# Designing a minibinder against a YpoC family protein

A phenylalanine stands on a helix of the target, a YpoC family protein from Bacillales, with side chains from two helices of a 64-residue minibinder gathered around its ring.

Target sequence: MHKAGMDRKALLYSCWNNWLDMKEKIEEAYKQKNPEAANLIDIAIGNYLEMLGLFMNTESSSIDMSLIEPLNGIERLQYIRTKRAGHFAYVQLDALYSEAMKKAVSRLAMIK

Starting binder: DELEELAEAAEEAIPYIEKYYDRLFDKDDKDDEDYERIKIAEKILDALLFARFNIENILARRKQ

Folding the sequences together gives this model.
């Protein structure tokens, strides 16, 4: 078994399912005005970055480039980090996840 | 430069819409109109952030 033989699709869906499991907890934390919401956002950001890392451009000189990163992804993520006390940060993170997932599914369809 | 003025206007507006969103989200006993106002505020914030980030990137590239 080789490391590149790990199913990228399985790893992608693992990251995606982690997000789906976190969404309800995050939404509940914001509804309860629980400061844990910010910590949960930080965890979800980490999982998001792992998801992006599944599709890194190995030929780029930029180690931060992901083939599935949404438009303005770096700026949008920094906004989320800064504003994670407010529920709109979660709305923005959900958008990043959804856009990255759409790109990832498209890329998997191209890789056979 | 009109693009700079537009980006600055978006940046100045964002915190006011953020406050409005937070008040709506935190409101007790929301009715259907409250939820529609939340959706409108989300769309306004999305548009302002889009303008801020994209225009700032365009302007940054002009200076290179």
């Amino acid at each position: 078994m080789h490391k590149a033989g790990m199913d990228r699709k399985a790893l992608l869906y693992s990251c995606w399912n982690n997000w789906l499991d976190m969404k309800e907890k995050i939404e509940e934390a914001y509804k309860q005005k629980n400061p844990e919401a910010a910590n949960l956002i930080d965890i979800a950001i980490g999982n998001y970055l792992e998801m992006l890392g599944l599709f890194m451009n190995t030929e780029s000189s930029s180690i931060d480039m992901s083939l599935i990163e949404p438009l303005n992804g770096i700026e949008r993520l920094q906004y989320i980090r800064t504003k994670r006390a407010g529920h709109f940060a979660y709305v923005q993170l959900d958008a990043l996840y959804s856009e990255a997932m759409k790109k990832a599914v498209s890329r998997l369809a191209m890789i056979k | 430069d009109e693009l700079e003025e537009l980006a600055e206007a978006a940046e100045e507006a964002i915190p006011y819409i953020e406050k409005y969103y937070d008040r709506l989200f935190d409101k007790d006993d929301k009715d259907d109109e409250d939820y529609e106002r939340i959706k409108i505020a989300e769309k306004i914030l999305d548009a302002l952030l889009f303008a801020r980030f994209n225009i700032e990137n365009i302007l940054a590239r002009r200076k290179q």

That phenylalanine is Phe88. The binder's first helix also meets target Tyr30, Lys31, Lys33, Tyr79, Lys83 and His87, while its second runs from target Val91 and Gln92 toward Asn72 and Glu75. All structures and binding effects here are computed, and none has been measured.

Each candidate adds binder mutations to the incumbent, the best design so far, and is judged against it. Mutations carry forward only when their candidate becomes the incumbent.

## The Asn72 patch and the Lys33 loop

The first candidate combines F50M and F53I on the second helix. Phe50 only grazes target Leu71, while Phe53 rests against Asn72, Glu75 and Arg76. Once the pair is introduced, the design is predicted to bind more tightly, and it becomes the incumbent. Met50 lies against target Leu71, Asn72 and Arg76, and Ile53 keeps Asn72 and Glu75. Flexible methionine may fit this surface better than a rigid ring, though either mutation could be responsible.

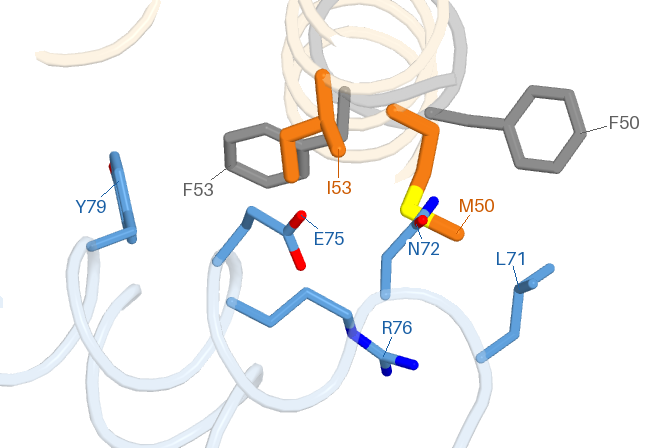
F50M and F53I beside target Leu71, Asn72, Glu75 and Arg76, with old side chains gray, new ones orange and target residues blue. Here and below, any dashes link polar atoms that lie close in one sampled model; the discussion ignores those that don't recur across predictions.

D26F replaces a first-helix aspartate that touches target Lys33. The variant is expected to lose a great deal of affinity. Phe26 still touches that lysine, so the contacts do not explain the loss. A negative charge may simply suit this lysine-rich edge better.

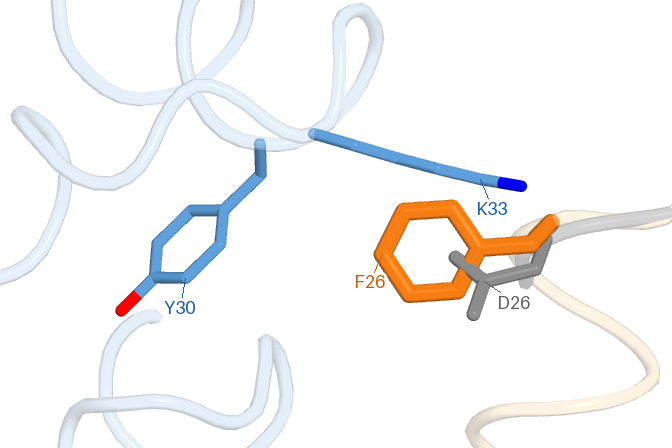
D26F near target Tyr30 and Lys33.

## Around Tyr79, His87 and Phe88

E18D shortens a glutamate that hydrogen-bonds to target Tyr79 and forms a salt bridge with Lys83, while F25Y alters a ring lying against target Tyr30, Lys31 and His87. The predicted binding outlook is strongly negative. Asp18 keeps the hydrogen bond but loses Lys83, and Tyr25 trades packing against Lys31 for a hydrogen bond to its backbone. The missing salt bridge is a plausible cause, although this pair cannot establish it.

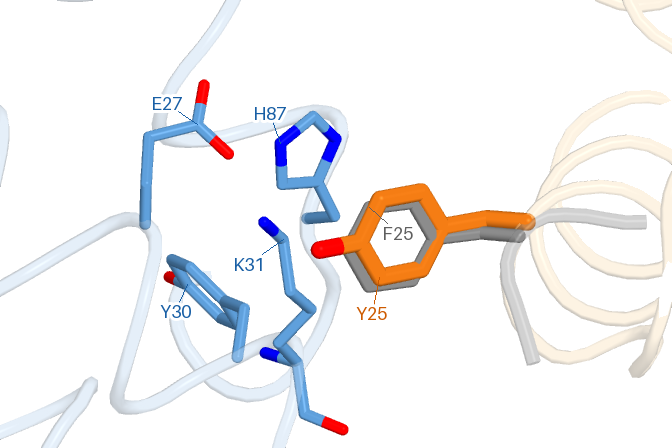
F25Y among target Tyr30, Lys31 and His87.

F25Y returns with L49V, which trims a leucine touching target Tyr79 and Gln92. With both introduced, modelled binding is neither tighter nor weaker, and the incumbent stays. Tyr25 makes the same backbone bond, and Val49 retains only Tyr79. This apparent tolerance of tyrosine points toward E18D as the previous candidate's problem.

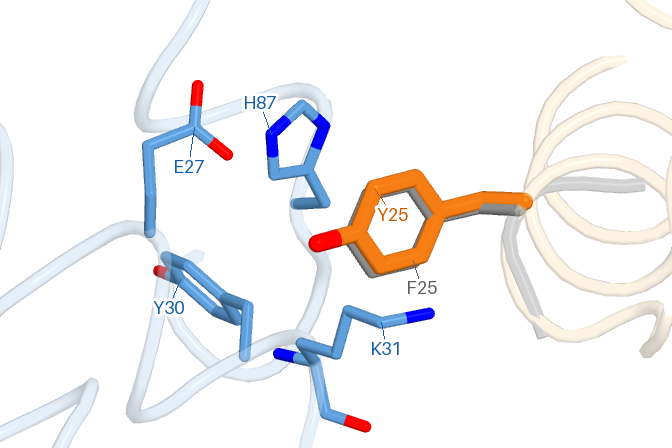
F25Y with target Glu27, Tyr30, Lys31 and His87.

F25N and L49S put small polar groups in place of that same ring and leucine. The variant is predicted to lose affinity heavily. No reliable bound arrangement emerges, so new contacts cannot be read. Stripping nonpolar surface from both helices probably leaves too little to seat them.

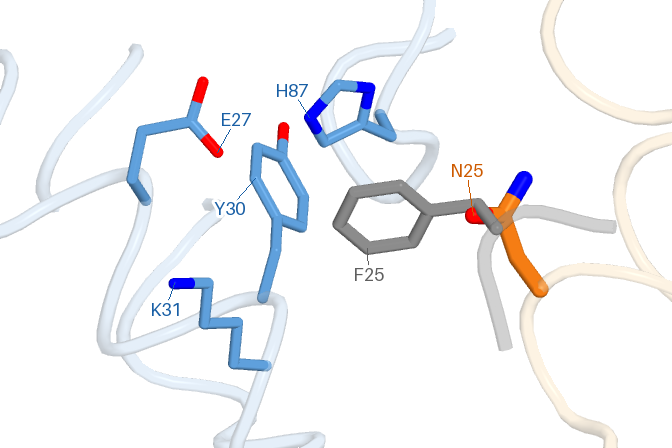
F25N near target Tyr30, Lys31 and His87.

Y21L replaces a tyrosine that hydrogen-bonds to target His87 and nestles against His87 and Phe88, while I53V shortens the residue beside target Asn72 and Glu75. The computed outlook for binding is very poor. The binder's placement is again uncertain, and the loss of either the tyrosine or the isoleucine's extra bulk could contribute.

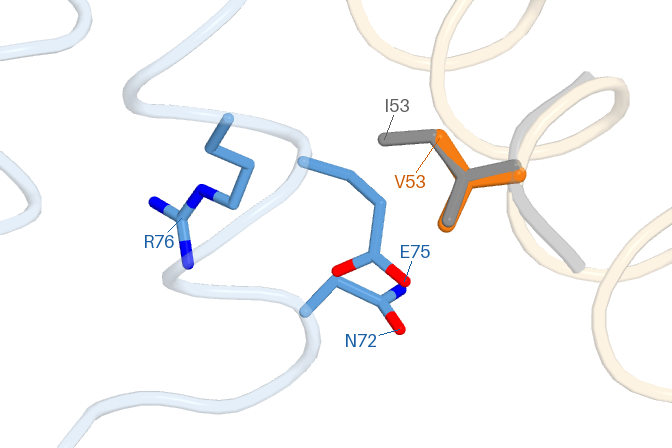
I53V, laid onto the earlier design's pose, by target Asn72, Glu75 and Arg76.

Y21D changes the same tyrosine, and N54Q lengthens an asparagine hydrogen-bonded to target Asn72. Once they are introduced, predicted binding becomes far weaker. Asp21 still bonds to target His87 but no longer packs against it or Phe88, and Gln54 scarcely reaches Asn72. A hydrogen bond alone may be no substitute for the ring, though position 54 could share the blame.

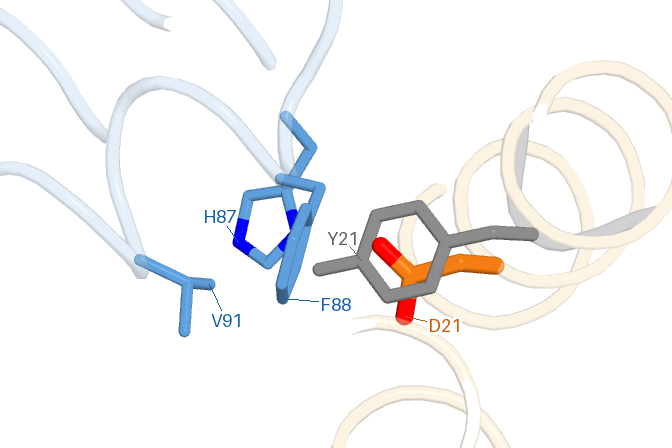
Y21D facing target His87, Phe88 and Val91.

L45K and L49I alter the leucine against target Phe88 and the one against Tyr79 and Gln92, respectively. The variant is expected to lose much of its affinity. It settles into no dependable pose. One possible reason is the cost of burying lysine's charge where leucine covered an aromatic ring.

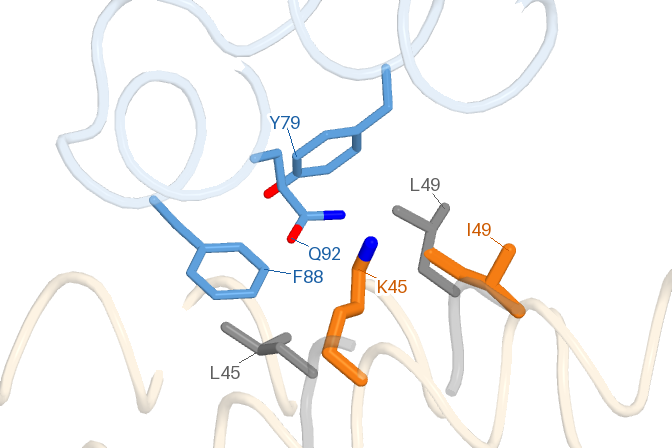
L45K and L49I beside target Tyr79, Phe88 and Gln92.

## Glu75, Lys83 and the edges of the site

N57K replaces a second-helix asparagine that hydrogen-bonds to target Glu75. The predicted binding outlook is positive, and this candidate becomes the incumbent. Lys57 forms a salt bridge with Glu75 and a hydrogen bond to target Asn72. Because the mutation comes alone, the gain belongs to it, most likely through charge pairing.

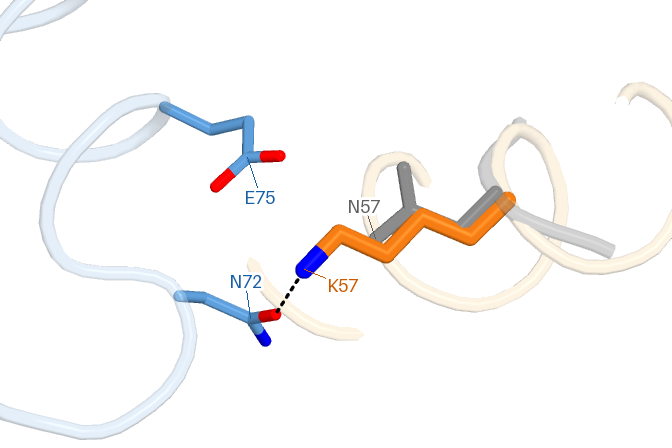
N57K beside target Asn72 and Glu75.

E18N removes the charge paired with target Lys83, and F25Y again modifies the ring by target Tyr30, Lys31 and His87. With these in place, the design is modelled as a weaker binder. Asn18 holds target Tyr79 but loses Lys83, while Tyr25 bonds to the Lys31 backbone. As with aspartate, the Tyr79 hydrogen bond seems insufficient by itself.

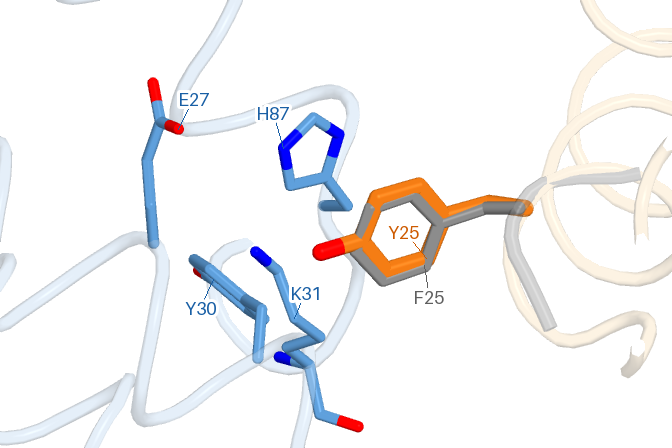
F25Y next to target Tyr30, Lys31 and His87.

D26L and E42Y replace two acids, the first touching target Lys33 and the second Phe88 and Val91. Predicted affinity falls sharply for this variant. Leu26 touches target Lys31 as well as Lys33, and Tyr42 keeps the glutamate's partners, so packing offers no clear explanation. The result echoes D26F and may again reflect the charge lost at position 26.

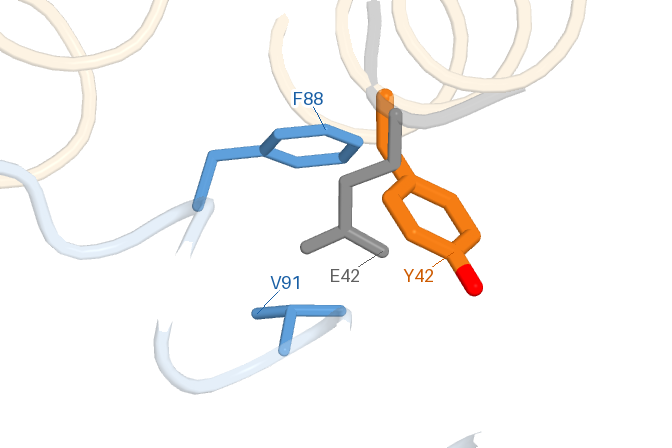
E42Y by target Phe88 and Val91.

Y21T shrinks the tyrosine at target His87 and Phe88, and I53R replaces the isoleucine at target Asn72 and Glu75. The modelled binding outlook is strongly unfavorable. Thr21 makes no lasting contact, while Arg53 keeps its neighbors but brings positive charge close to target Arg76. Lost ring packing and charge repulsion are both plausible, and new polar contacts elsewhere do not compensate.

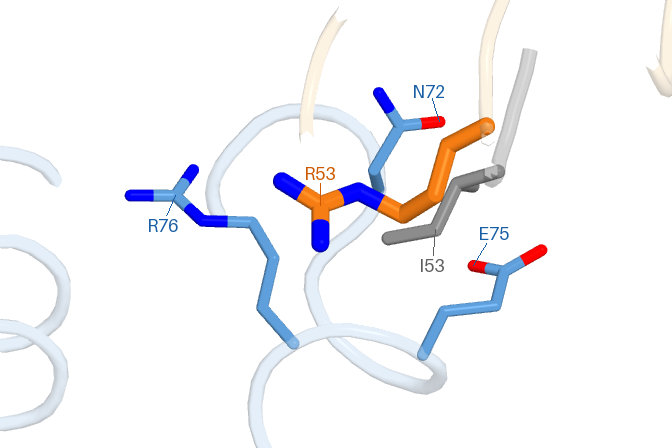
I53R among target Asn72, Glu75 and Arg76.

## From Tyr30 across His87 to Gln92

F25A removes the ring that touches target Tyr30, Lys31 and His87. Once it is introduced, the binder is predicted to hold more weakly. Ala25 reaches only His87, and binder Tyr21 loses its hydrogen bond to that histidine as nearby contacts shift. This lone mutation suggests that a large side chain is needed to span the patch.

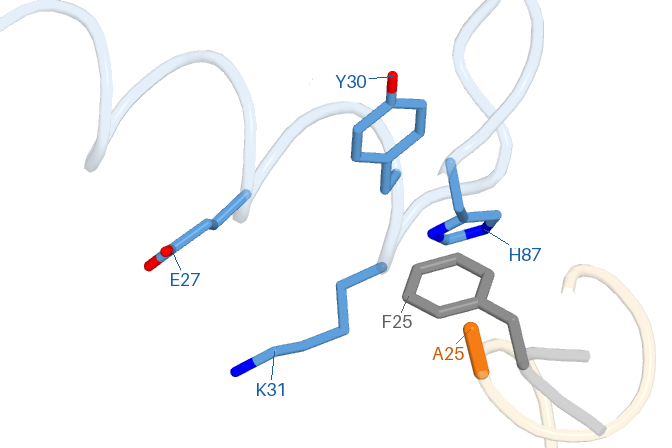
F25A near target Tyr30, Lys31 and His87.

Y21F deletes the hydroxyl from the tyrosine bonded to target His87, and L45M changes the leucine against target Phe88. The variant is expected to suffer a large loss of affinity. Both new residues touch Phe88, and Phe21 also meets His87 and Val91, but its hydrogen bond is gone and binder Phe25 loses target Tyr30 and Lys31. The hydroxyl may help position the first helix, although methionine's effect cannot be separated.

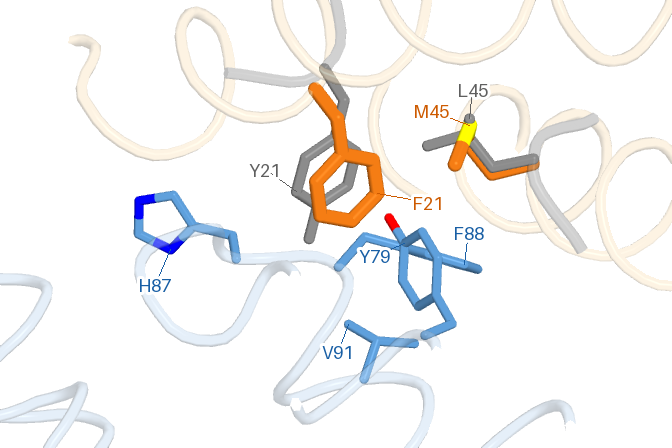
Y21F and L45M with target Tyr79, His87, Phe88 and Val91.

E42Q and D46H replace a glutamate lying against target Phe88 and Val91 and an aspartate hydrogen-bonded to target Gln92. The computed binding outlook is favorable, and both mutations enter the incumbent. Gln42 and His46 keep those same contacts, while binder Asp26 gains a salt bridge with target Lys33. Shedding negative charge beside a nonpolar patch may make burial easier, but neither mutation can be credited alone.

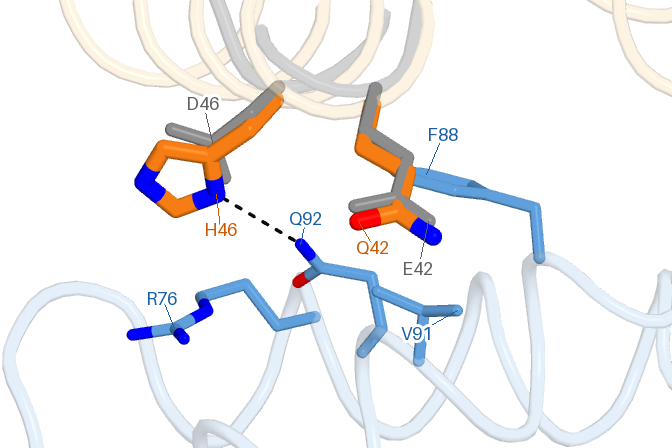
E42Q and D46H beside target Arg76, Phe88, Val91 and Gln92.

F25R replaces the ring spanning target Tyr30, Lys31 and His87, and M50G removes the side chain against target Leu71, Asn72 and Arg76. With both introduced, predicted binding weakens. Arg25 touches and hydrogen-bonds to His87 alone, and Gly50 has no persistent partner. Both changes give up packing, and glycine may also loosen the helix.

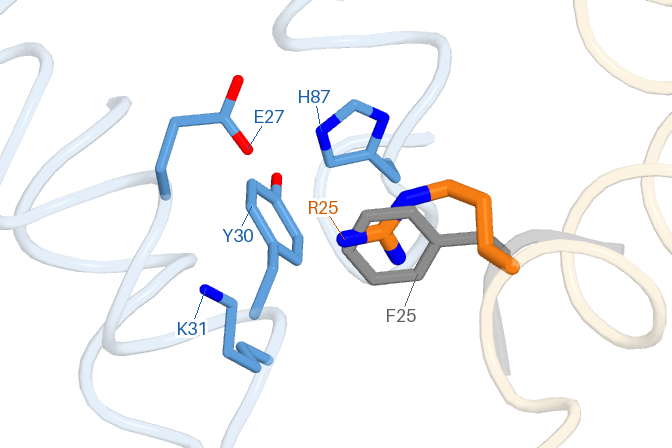
F25R among target Glu27, Tyr30, Lys31 and His87.

F25Y now comes alone, adding a hydroxyl to that same ring. The variant is expected to keep roughly the affinity of the incumbent, which stays. Tyr25 again exchanges packing against target Lys31 for a backbone hydrogen bond, and binder Asp26 loses its salt bridge. Gains and losses appear to cancel, which further implicates position 18 in the earlier pairings with E18D and E18N.

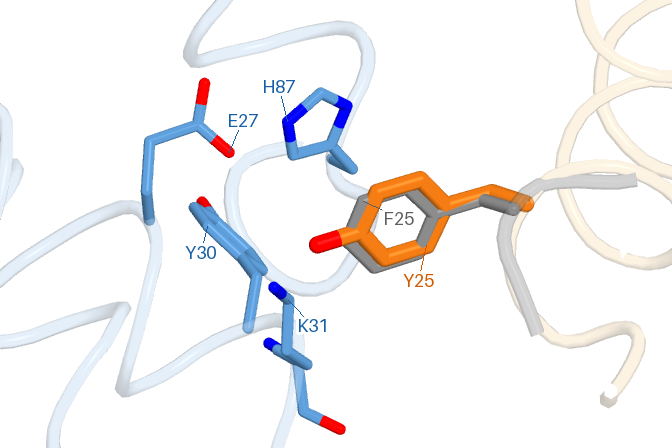
F25Y alongside target Tyr30, Lys31 and His87.

## The stretch from Glu75 to Lys83

E18K reverses the charge facing target Tyr79 and Lys83, while K57R swaps the lysine bonded to target Asn72 and Glu75. The predicted outlook for binding is sharply negative. No trustworthy pose is found. Repulsion between binder Lys18 and target Lys83 is a reasonable suspicion, though arginine's part is unknown.

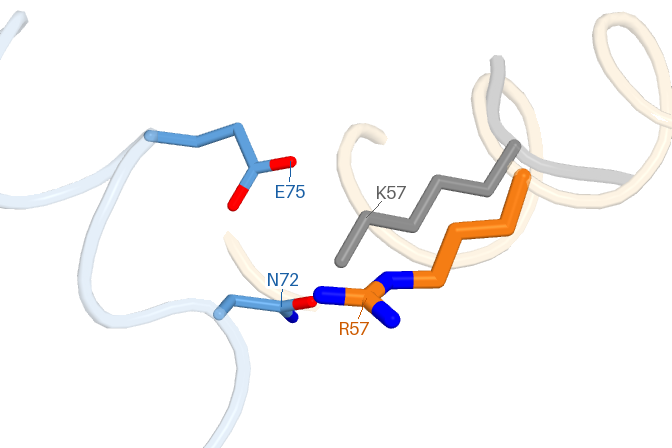
K57R, laid onto the earlier design's pose, by target Asn72 and Glu75.

E18D shortens that same glutamate, and L49F enlarges the leucine touching target Tyr79 and Gln92. Once the pair is introduced, computed binding becomes much weaker. Asp18 keeps only its hydrogen bond to Tyr79, while Phe49 meets target Glu75, Arg76 and Tyr79 but leaves Gln92. Losing Lys83 again fits the decline, although the bulky ring may contribute.

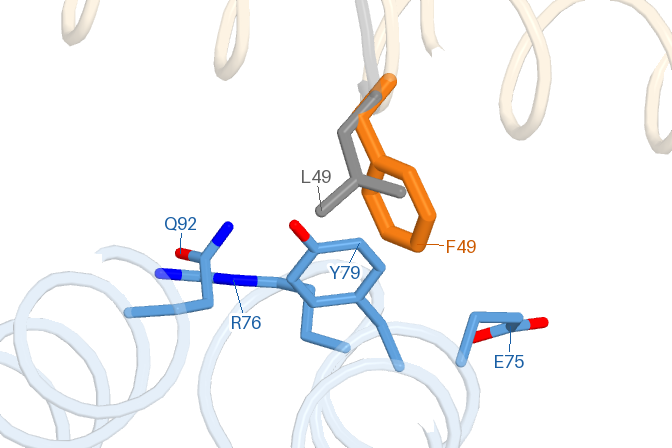
L49F among target Glu75, Arg76, Tyr79 and Gln92.

## The whole interface

The best design overall carries E42Q, D46H, F50M, F53I and N57K. It is predicted to bind far better than the start, and its interface is modelled with confidence.

Final binder: DELEELAEAAEEAIPYIEKYYDRLFDKDDKDDEDYERIKIAQKILHALLMARINIEKILARRKQ

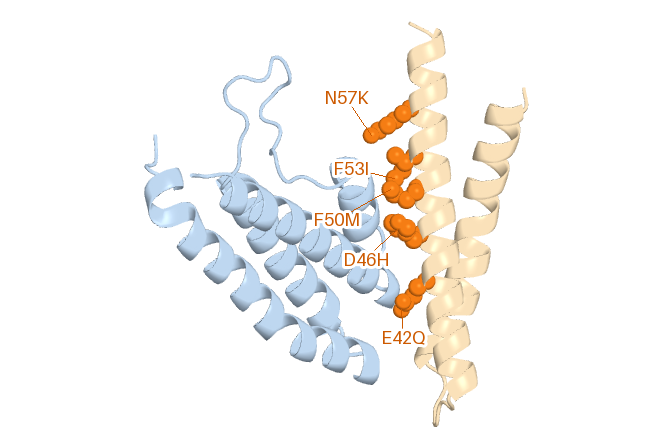
The final complex, with the target pale blue, the binder pale orange and side chains that differ from the start as orange spheres.

On the binder's first helix, the predictions favor glutamate at 18, with the length and charge to engage both target Tyr79 and Lys83. They favor tyrosine at 21 for packing and hydrogen bonding at target His87 and Phe88, either phenylalanine or tyrosine at 25 to span target Tyr30 and His87, and aspartate at 26 beside target Lys33.

On the second helix, they favor glutamine at 42 together with histidine at 46, facing target Phe88, Val91 and Gln92. Leucines at 45 and 49 cover target Phe88 and Tyr79, with valine apparently tolerated at 49. Methionine at 50 with isoleucine at 53 suits the patch around target Asn72, where binder Asn54 adds a hydrogen bond, and lysine at 57 pairs with target Glu75.

The predictions argue against shortening the side chain or reversing the charge at 18, replacing Tyr21, giving up the ring at 25 and making 26 hydrophobic. Positive charge at 45 or 53 and glycine at 50 also look unfavorable, though these warnings, like those for 18 and 21, rest on paired mutations.